# A Helical Minibinder Along a Panacea Domain

A tryptophan, the bulkiest of side chains, sat on a loop near the end of the target chain, with the binder's helices lying against it. The target was an antitoxin SocA-like Panacea domain-containing protein from Sulfolobaceae, and the binder was 65 residues long. Nothing here was measured: the structures and binding effects were all computational predictions.

The target: MRELPDKTRYYTLDEAEGKEFEKVDLFISDVVLILFGLSPDKPIYSRIKYQKGLFLFYKELDKKGYTYEDPHFIPYSYGPYSFLLTQELDNLVWSNFIKVEGQYGKETEAFSLTEKGKREAQAIIEEKIRRKDLEDFKLFRRSIDQYTVKGILRYVYANYPQYKERSKIKDKFKEIKWGRGKG

The starting binder: MMTERERIKQQIDDIEDEMEEVAAEIVAMENDEDADEDDLEMARQLLASYRDILYSRYRHYLRAR

Predicted starting complex, target first:
Amino acid sequence: MRELPDKTRYYTLDEAEGKEFEKVDLFISDVVLILFGLSPDKPIYSRIKYQKGLFLFYKELDKKGYTYEDPHFIPYSYGPYSFLLTQELDNLVWSNFIKVEGQYGKETEAFSLTEKGKREAQAIIEEKIRRKDLEDFKLFRRSIDQYTVKGILRYVYANYPQYKERSKIKDKFKEIKWGRGKG
Amino acid sequence: MMTERERIKQQIDDIEDEMEEVAAEIVAMENDEDADEDDLEMARQLLASYRDILYSRYRHYLRAR
């Protein structure tokens, strides 16, 4: 275990080797690929819809009793935000499961499954999603697709007001941009 | 060119560096009578989030080839 100046502890990569992590039904990559795979030919537009759509999908998973790797949503600039979900999107793009089109950060930025991603998402759904839940999840994905960026933000703030950001410090601790090595 | 495994290792190192910076800021705010309590709570949440990110990267690193 390493200890940080504020007494927070974490185990190192060497200590993680051979360690059995908590058993969950769904890893973060699973949840992301499942949401895309529920409408495999339809993009998800905007990083805001990606985050809020997944936030709401995790609530659906809770309702149905699934266990999952905690995405750790916190109150941020536009309500609930998960750094883990942003990191996973970038990893899935890097690994050619998801392709991105359009300008970074714009509402027209589009994320969609590649052919490799469609096969993987389908395999995950078949393995990990109970047959009885599939139609409800497909309807859920359809409802997410109908929201505009503004619409989903209004819905989330109305139903989850605890995620309003009050801190000024977020500008000091910028989002870590994964995969941007010094090459 | 970096391999996928090397790329994940760089992400791990970067997260650990950021965790050190956030932890130092937490200590600084804990010692500052004028520190904003919402800022301190946000920093604690960011550190917890970064630790969860770190563990997620450990899993990917150990699975990568």

That tryptophan was target W178, touched by Q11 and I15 from the binder's first helix and I53 from its second. The rest of the site included strands, a helical face and several loops. In each round, a script made swaps in the best design so far, the parent sequence. I'll always label the target's residues as such; the others belong to the binder.

## The loops and the strand edge

We began with D39T and S49A, and predicted binding deteriorated. D39 had hydrogen-bonded to target S167 and the backbone of target K168 and I169, whereas threonine only grazed target K168. Position 49 made little contact either way. I would suspect the lost carboxylate, which is well suited to accepting hydrogen bonds from a loop.

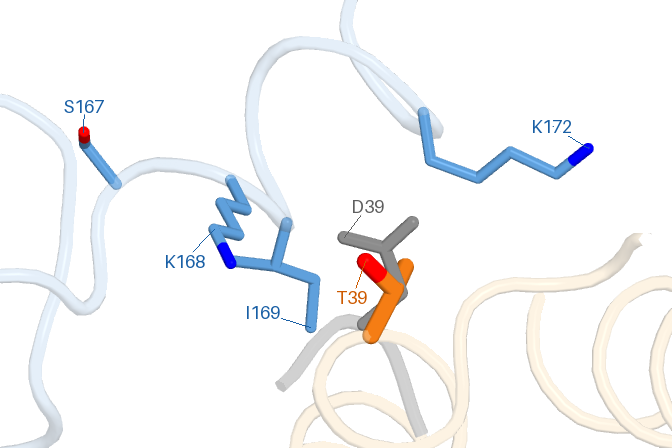
D39T near target S167, K168, I169 and K172, with the old side chain gray, the new one orange and target residues blue. Each close-up shows one of several predicted models, with close polar atoms joined by dashes; the discussion ignores those that don't recur across predictions.

Under I15D, E20M and A23E, the modelled interface became far weaker. No reliable placement of the binder emerged, so we had only the old contacts to go on. I15 had rested on target W178, E20 on target L4, and A23 on target L4, P5 and D6. Charge against the tryptophan, or a long acid beside the aspartate, could have been costly.

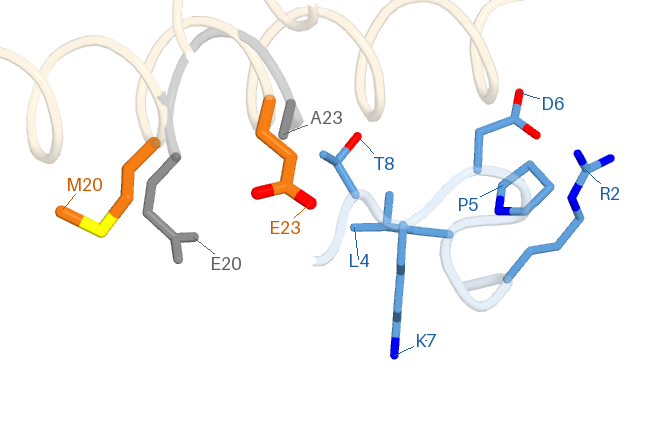
A23E and E20M near target R2, L4, P5 and D6.

The M42K and L46E variant was expected to bind less tightly than the parent sequence. Lysine kept no stable contact where M42 had lain against target S167 and I169. Glutamate gave up leucine's packing on target F83 and F173. Both swaps put charge onto greasy surfaces, which plausibly explained the loss.

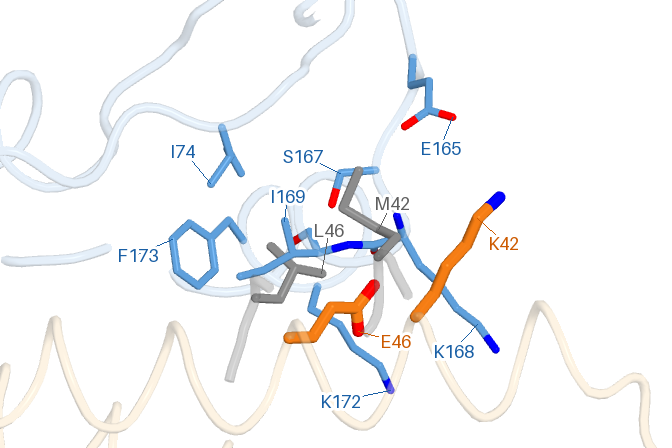
L46E and M42K near target S167, I169, K172 and F173.

With Q45L and S49A, the predicted complex was tighter. Glutamine had only brushed target P75, but leucine settled against it, a natural pairing with proline's nonpolar ring. A49 just reached target I74. The contacts pointed to leucine, though it was never tested alone. This pair entered the parent sequence.

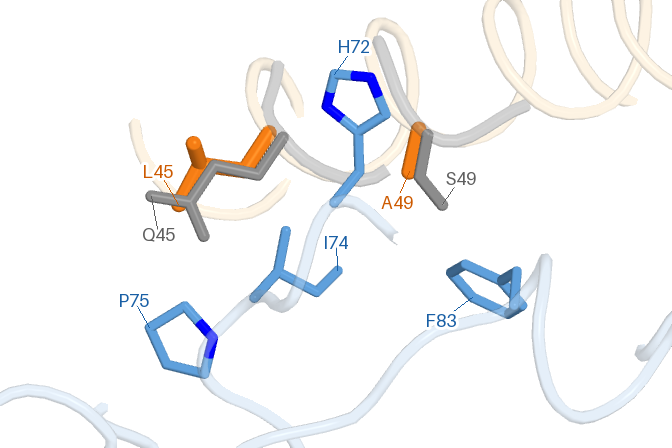
S49A and Q45L near target H72, I74, P75 and F83.

The variant carrying R7H, A23S and D52L engaged the target less strongly in the model. H7 lay against target W94, and S23 added hydrogen bonds to target D6. L52 still touched target H72 but lost aspartate's hydrogen bond to it, while E20 slipped from target L4 to target P5. With gains and losses mixed, the contacts offered no clear explanation.

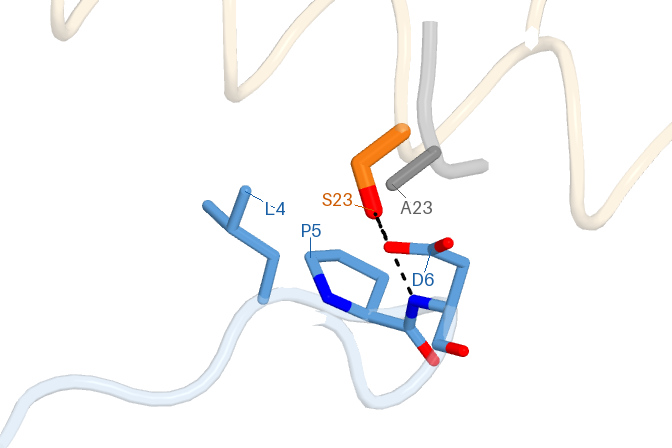
A23S beside target L4, P5 and D6.

Next, E18R and R51Y sharply reduced predicted binding. R18 stayed against target F173 and I176 but lost glutamate's hydrogen bond to the backbone of target K174. Y51 kept contact with target Y10 but lost arginine's bond to the backbone of target R9. Either missing backbone bond could have mattered.

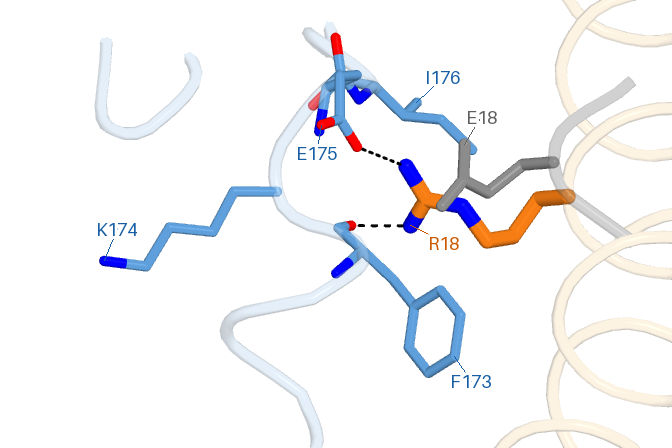
E18R beside target F173, K174 and I176.

After M42Q and I53T, computed binding deteriorated. Glutamine preserved methionine's contacts with target S167 and I169, and the smaller threonine kept target L84 and W178 while losing target F83. Nearby, D39 lost its hydrogen bond to target S167. The cost may have come from this particular combination rather than from either side chain itself.

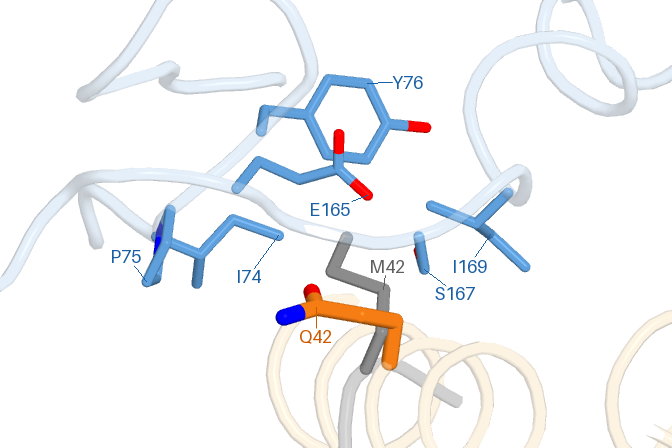
M42Q among target P75, Y76, S167 and I169.

Under V27L and R51H, the predicted interface became much weaker. Leucine retained target P5 but lost target D6. Histidine only skimmed the strand around target Y10 and made no bond to the backbone of target R9. I took this as another hint that position 51 needed arginine's long reach and its hydrogen-bond donors.

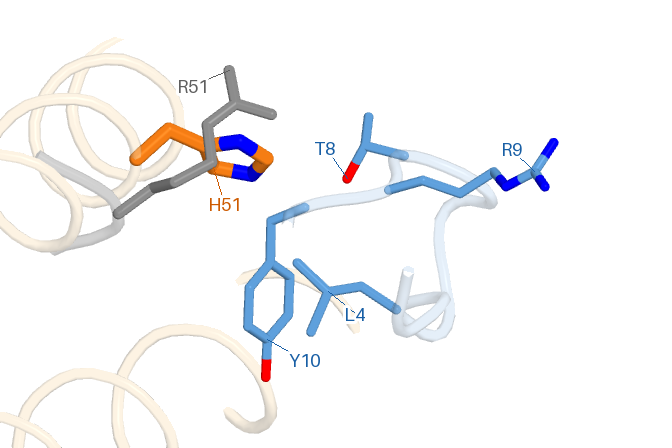
R51H beside target L4, T8, R9 and Y10.

## The helical face and the tryptophan

The I53T and R57L variant was expected to bind about as tightly as the parent sequence. T53 again held target L84 and W178 without target F83. L57 lay against target Q87, giving up arginine's hydrogen bond to it. Those contacts seemed dispensable here, and the parent sequence stayed as it was.

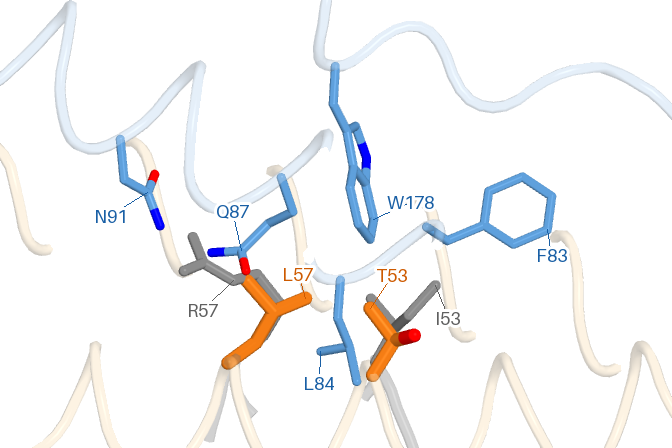
I53T and R57L near target F83, L84, Q87 and W178.

With Q11V and E21W, the modelled complex was likely no different in strength. Valine packed against target W178 and tryptophan against target F173, where the old residues had hardly made contact. Meanwhile, E18 lost target F173. Extra nonpolar contact need not bring a net gain, and we kept neither swap.

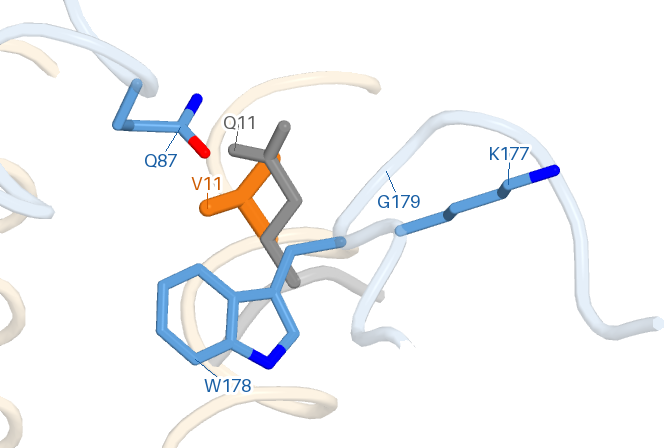
Q11V near target Q87, K177 and W178.

## The two ends of the target chain

The E4K, L47Q and Y61A variant was predicted to engage the target less strongly. Position 4 remained at the fringe of target W94. Q47 traded packing on target L4 for a hydrogen bond to target D6. A61 scarcely reached target L13, which K9 and I12 also released, although L62 picked it up. Thinner cover over those target leucines was a plausible cause.

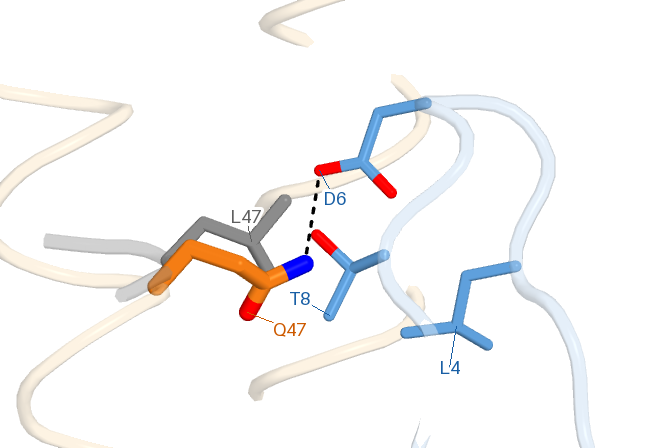
L47Q near target L4, D6 and T8.

Together, A23E and M42E greatly reduced predicted binding. The model could not settle on a complex. Alanine had fitted closely against target L4, P5 and D6, and methionine against target S167 and I169. Both rounds containing A23E had ended this way, suggesting crowding or repulsion near target D6, though the accompanying swaps could have contributed.

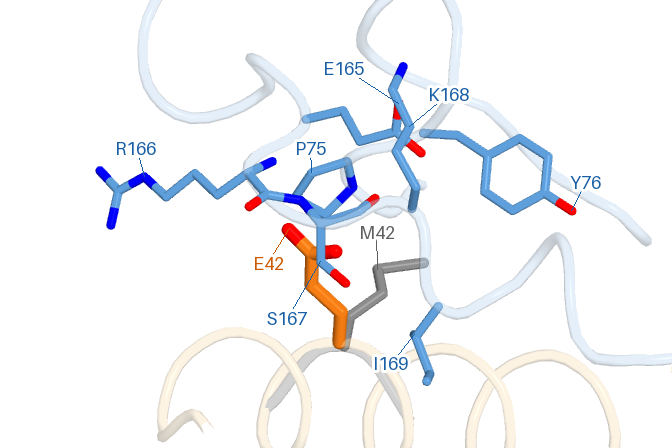
M42E, laid onto the earlier design's pose, near target P75, Y76, S167 and I169.

Predicted binding after E25D, R51S and L54H deteriorated severely. Again, there was no trustworthy pose. E25 had formed a salt bridge with target K172, which a shorter acid might struggle to reach. R51 and L54 had both covered target Y10, and small serine and polar histidine were probably poor substitutes. We could not separate these effects.

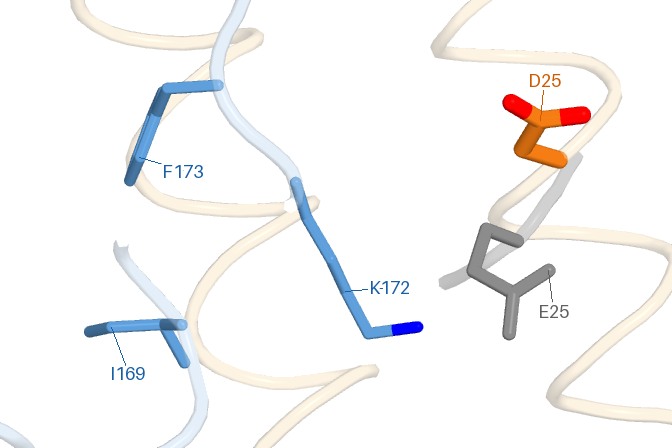
E25D near target I169, K172 and F173.

## The phenylalanines and neighbouring loops

Under L46I and I53T, the computed interface became stronger. Isoleucine kept target F173 and exchanged target F83 for target K170, while T53 held target L84 and W178. A43 now met target F173, A49 met target H72, and M42 reached target P75. I53T had brought no gain in its earlier pairings, so the branched isoleucine, or the combination, may have seated the helix better. Both swaps joined the parent sequence.

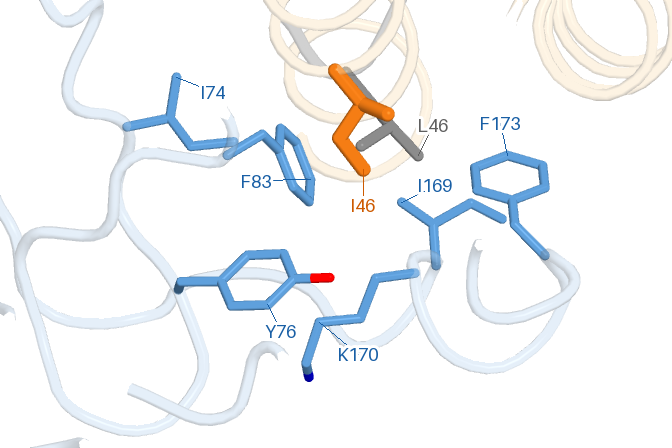
L46I among target Y76, F83, K170 and F173.

The R7H, A23S and M42Q variant was expected to bind more tightly than this parent sequence. H7 kept target W94 and shifted its hydrogen bond from target N91 to target D90. S23 preserved alanine's packing and bonded to both the side chain and backbone of target D6. Q42 stayed on target S167 and I169 and gained a bond to the backbone of target P75, absent in its earlier test.

Each of these swaps had appeared in a losing round, so their value seemed to depend on the surrounding sequence. All three were carried forward.

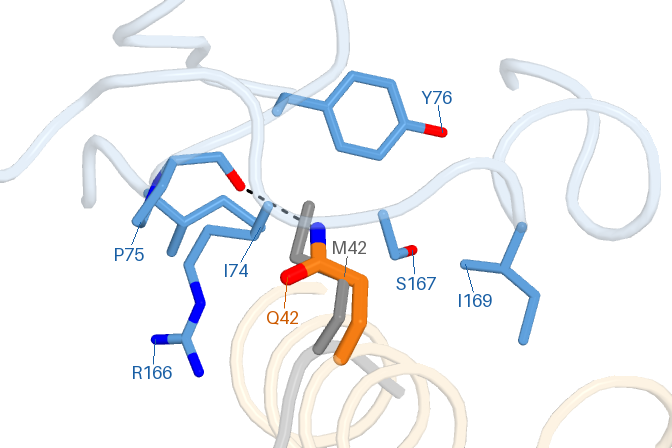
M42Q among target I74, P75, S167 and I169.

## The strands and the helical rim

With I15L and R51F, the predicted complex was looser. Leucine kept target W178 but lost target I176. Phenylalanine packed against target L4, T8 and Y10, yet its ring could not donate a hydrogen bond to the backbone of target R9. Every replacement of R51 had accompanied a loss, which argued for that bond, although none was made alone.

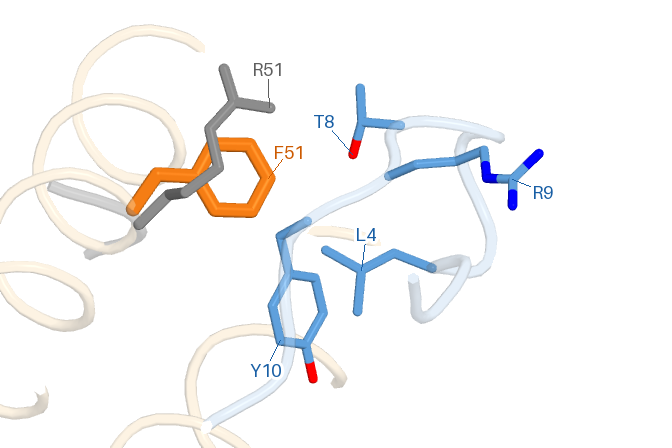
R51F beside target L4, T8, R9 and Y10.

The variant with E20M, D52L and R57L engaged the target about as strongly in the model. M20 lost the salt bridge to target R2 but lay against target L4 and P5. L52 stayed on target H72, and L57 exchanged a salt bridge with target E88 for packing on target Q87. Nonpolar contact may have offset the lost charge pairs. The parent sequence stood.

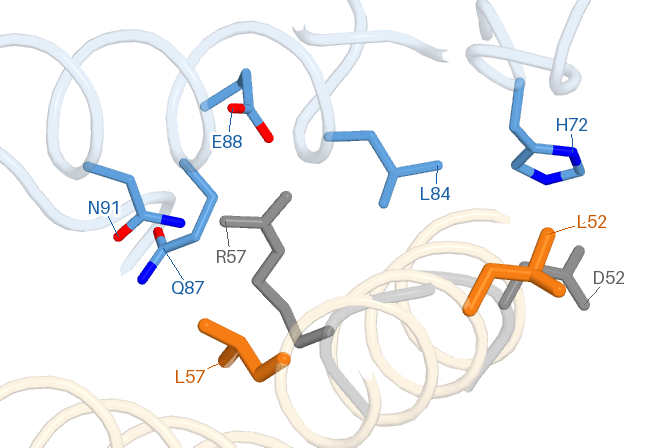
R57L and D52L near target H72, L84, Q87 and E88.

The swaps E18A and H60Q did not appreciably alter predicted binding. Alanine still touched target I176, while glutamine lost histidine's hydrogen bond to target E88. H7 and Q11 gained bonds to target N91, perhaps compensating. Neither original side chain looked essential here, and the parent sequence was unchanged.

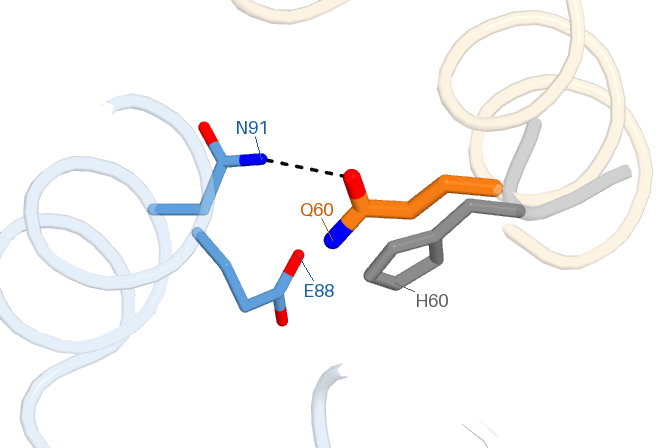
H60Q near target E88 and N91.

## The whole interface

The best design overall carried R7H, A23S, M42Q, Q45L, L46I, S49A and I53T. It was predicted to bind far better than the starting binder, with a confidently modelled interface.

Its sequence: MMTEREHIKQQIDDIEDEMEEVSAEIVAMENDEDADEDDLEQARLILAAYRDTLYSRYRHYLRAR

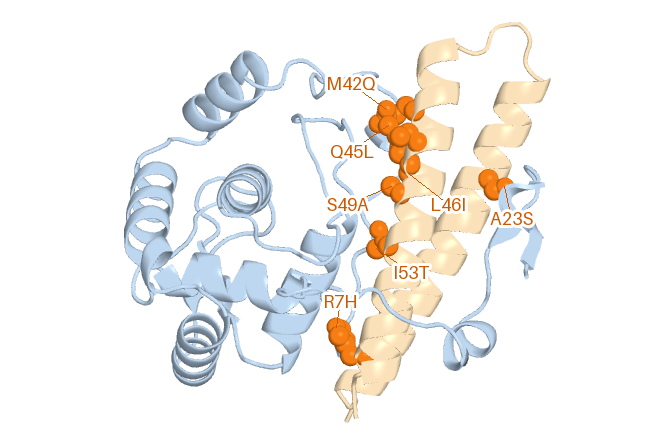
The final complex, with the target pale blue, the binder pale orange and side chains that differ from the start shown as orange spheres.

So what did this target want? The predictions favored keeping arginine at 51, covering target Y10 and bonding to the backbone of target R9. They favored a small residue at 23, with serine able to bond to target D6, and retaining D39 for target S167 and E25 for target K172.

Around those polar contacts, they favored nonpolar side chains: I15 on target W178, L45 on target P75, I46 between target F83 and F173, and L47 on target L4. L54 and Y61 covered target Y10 and L13, respectively. Y55 and Y58 combined ring packing with bonds to the target backbone, though neither was tested. H7, Q42, A49 and T53 were favored only in particular combinations, while positions 11, 18, 20, 21, 52, 57 and 60 tolerated change in at least one setting.

The predictions argued against charge at 15, 42 or 46, glutamate at 23, and giving up R51. Since every swap came with others, these preferences remained inferences, with the repeated results at 23 and 51 providing the firmest support.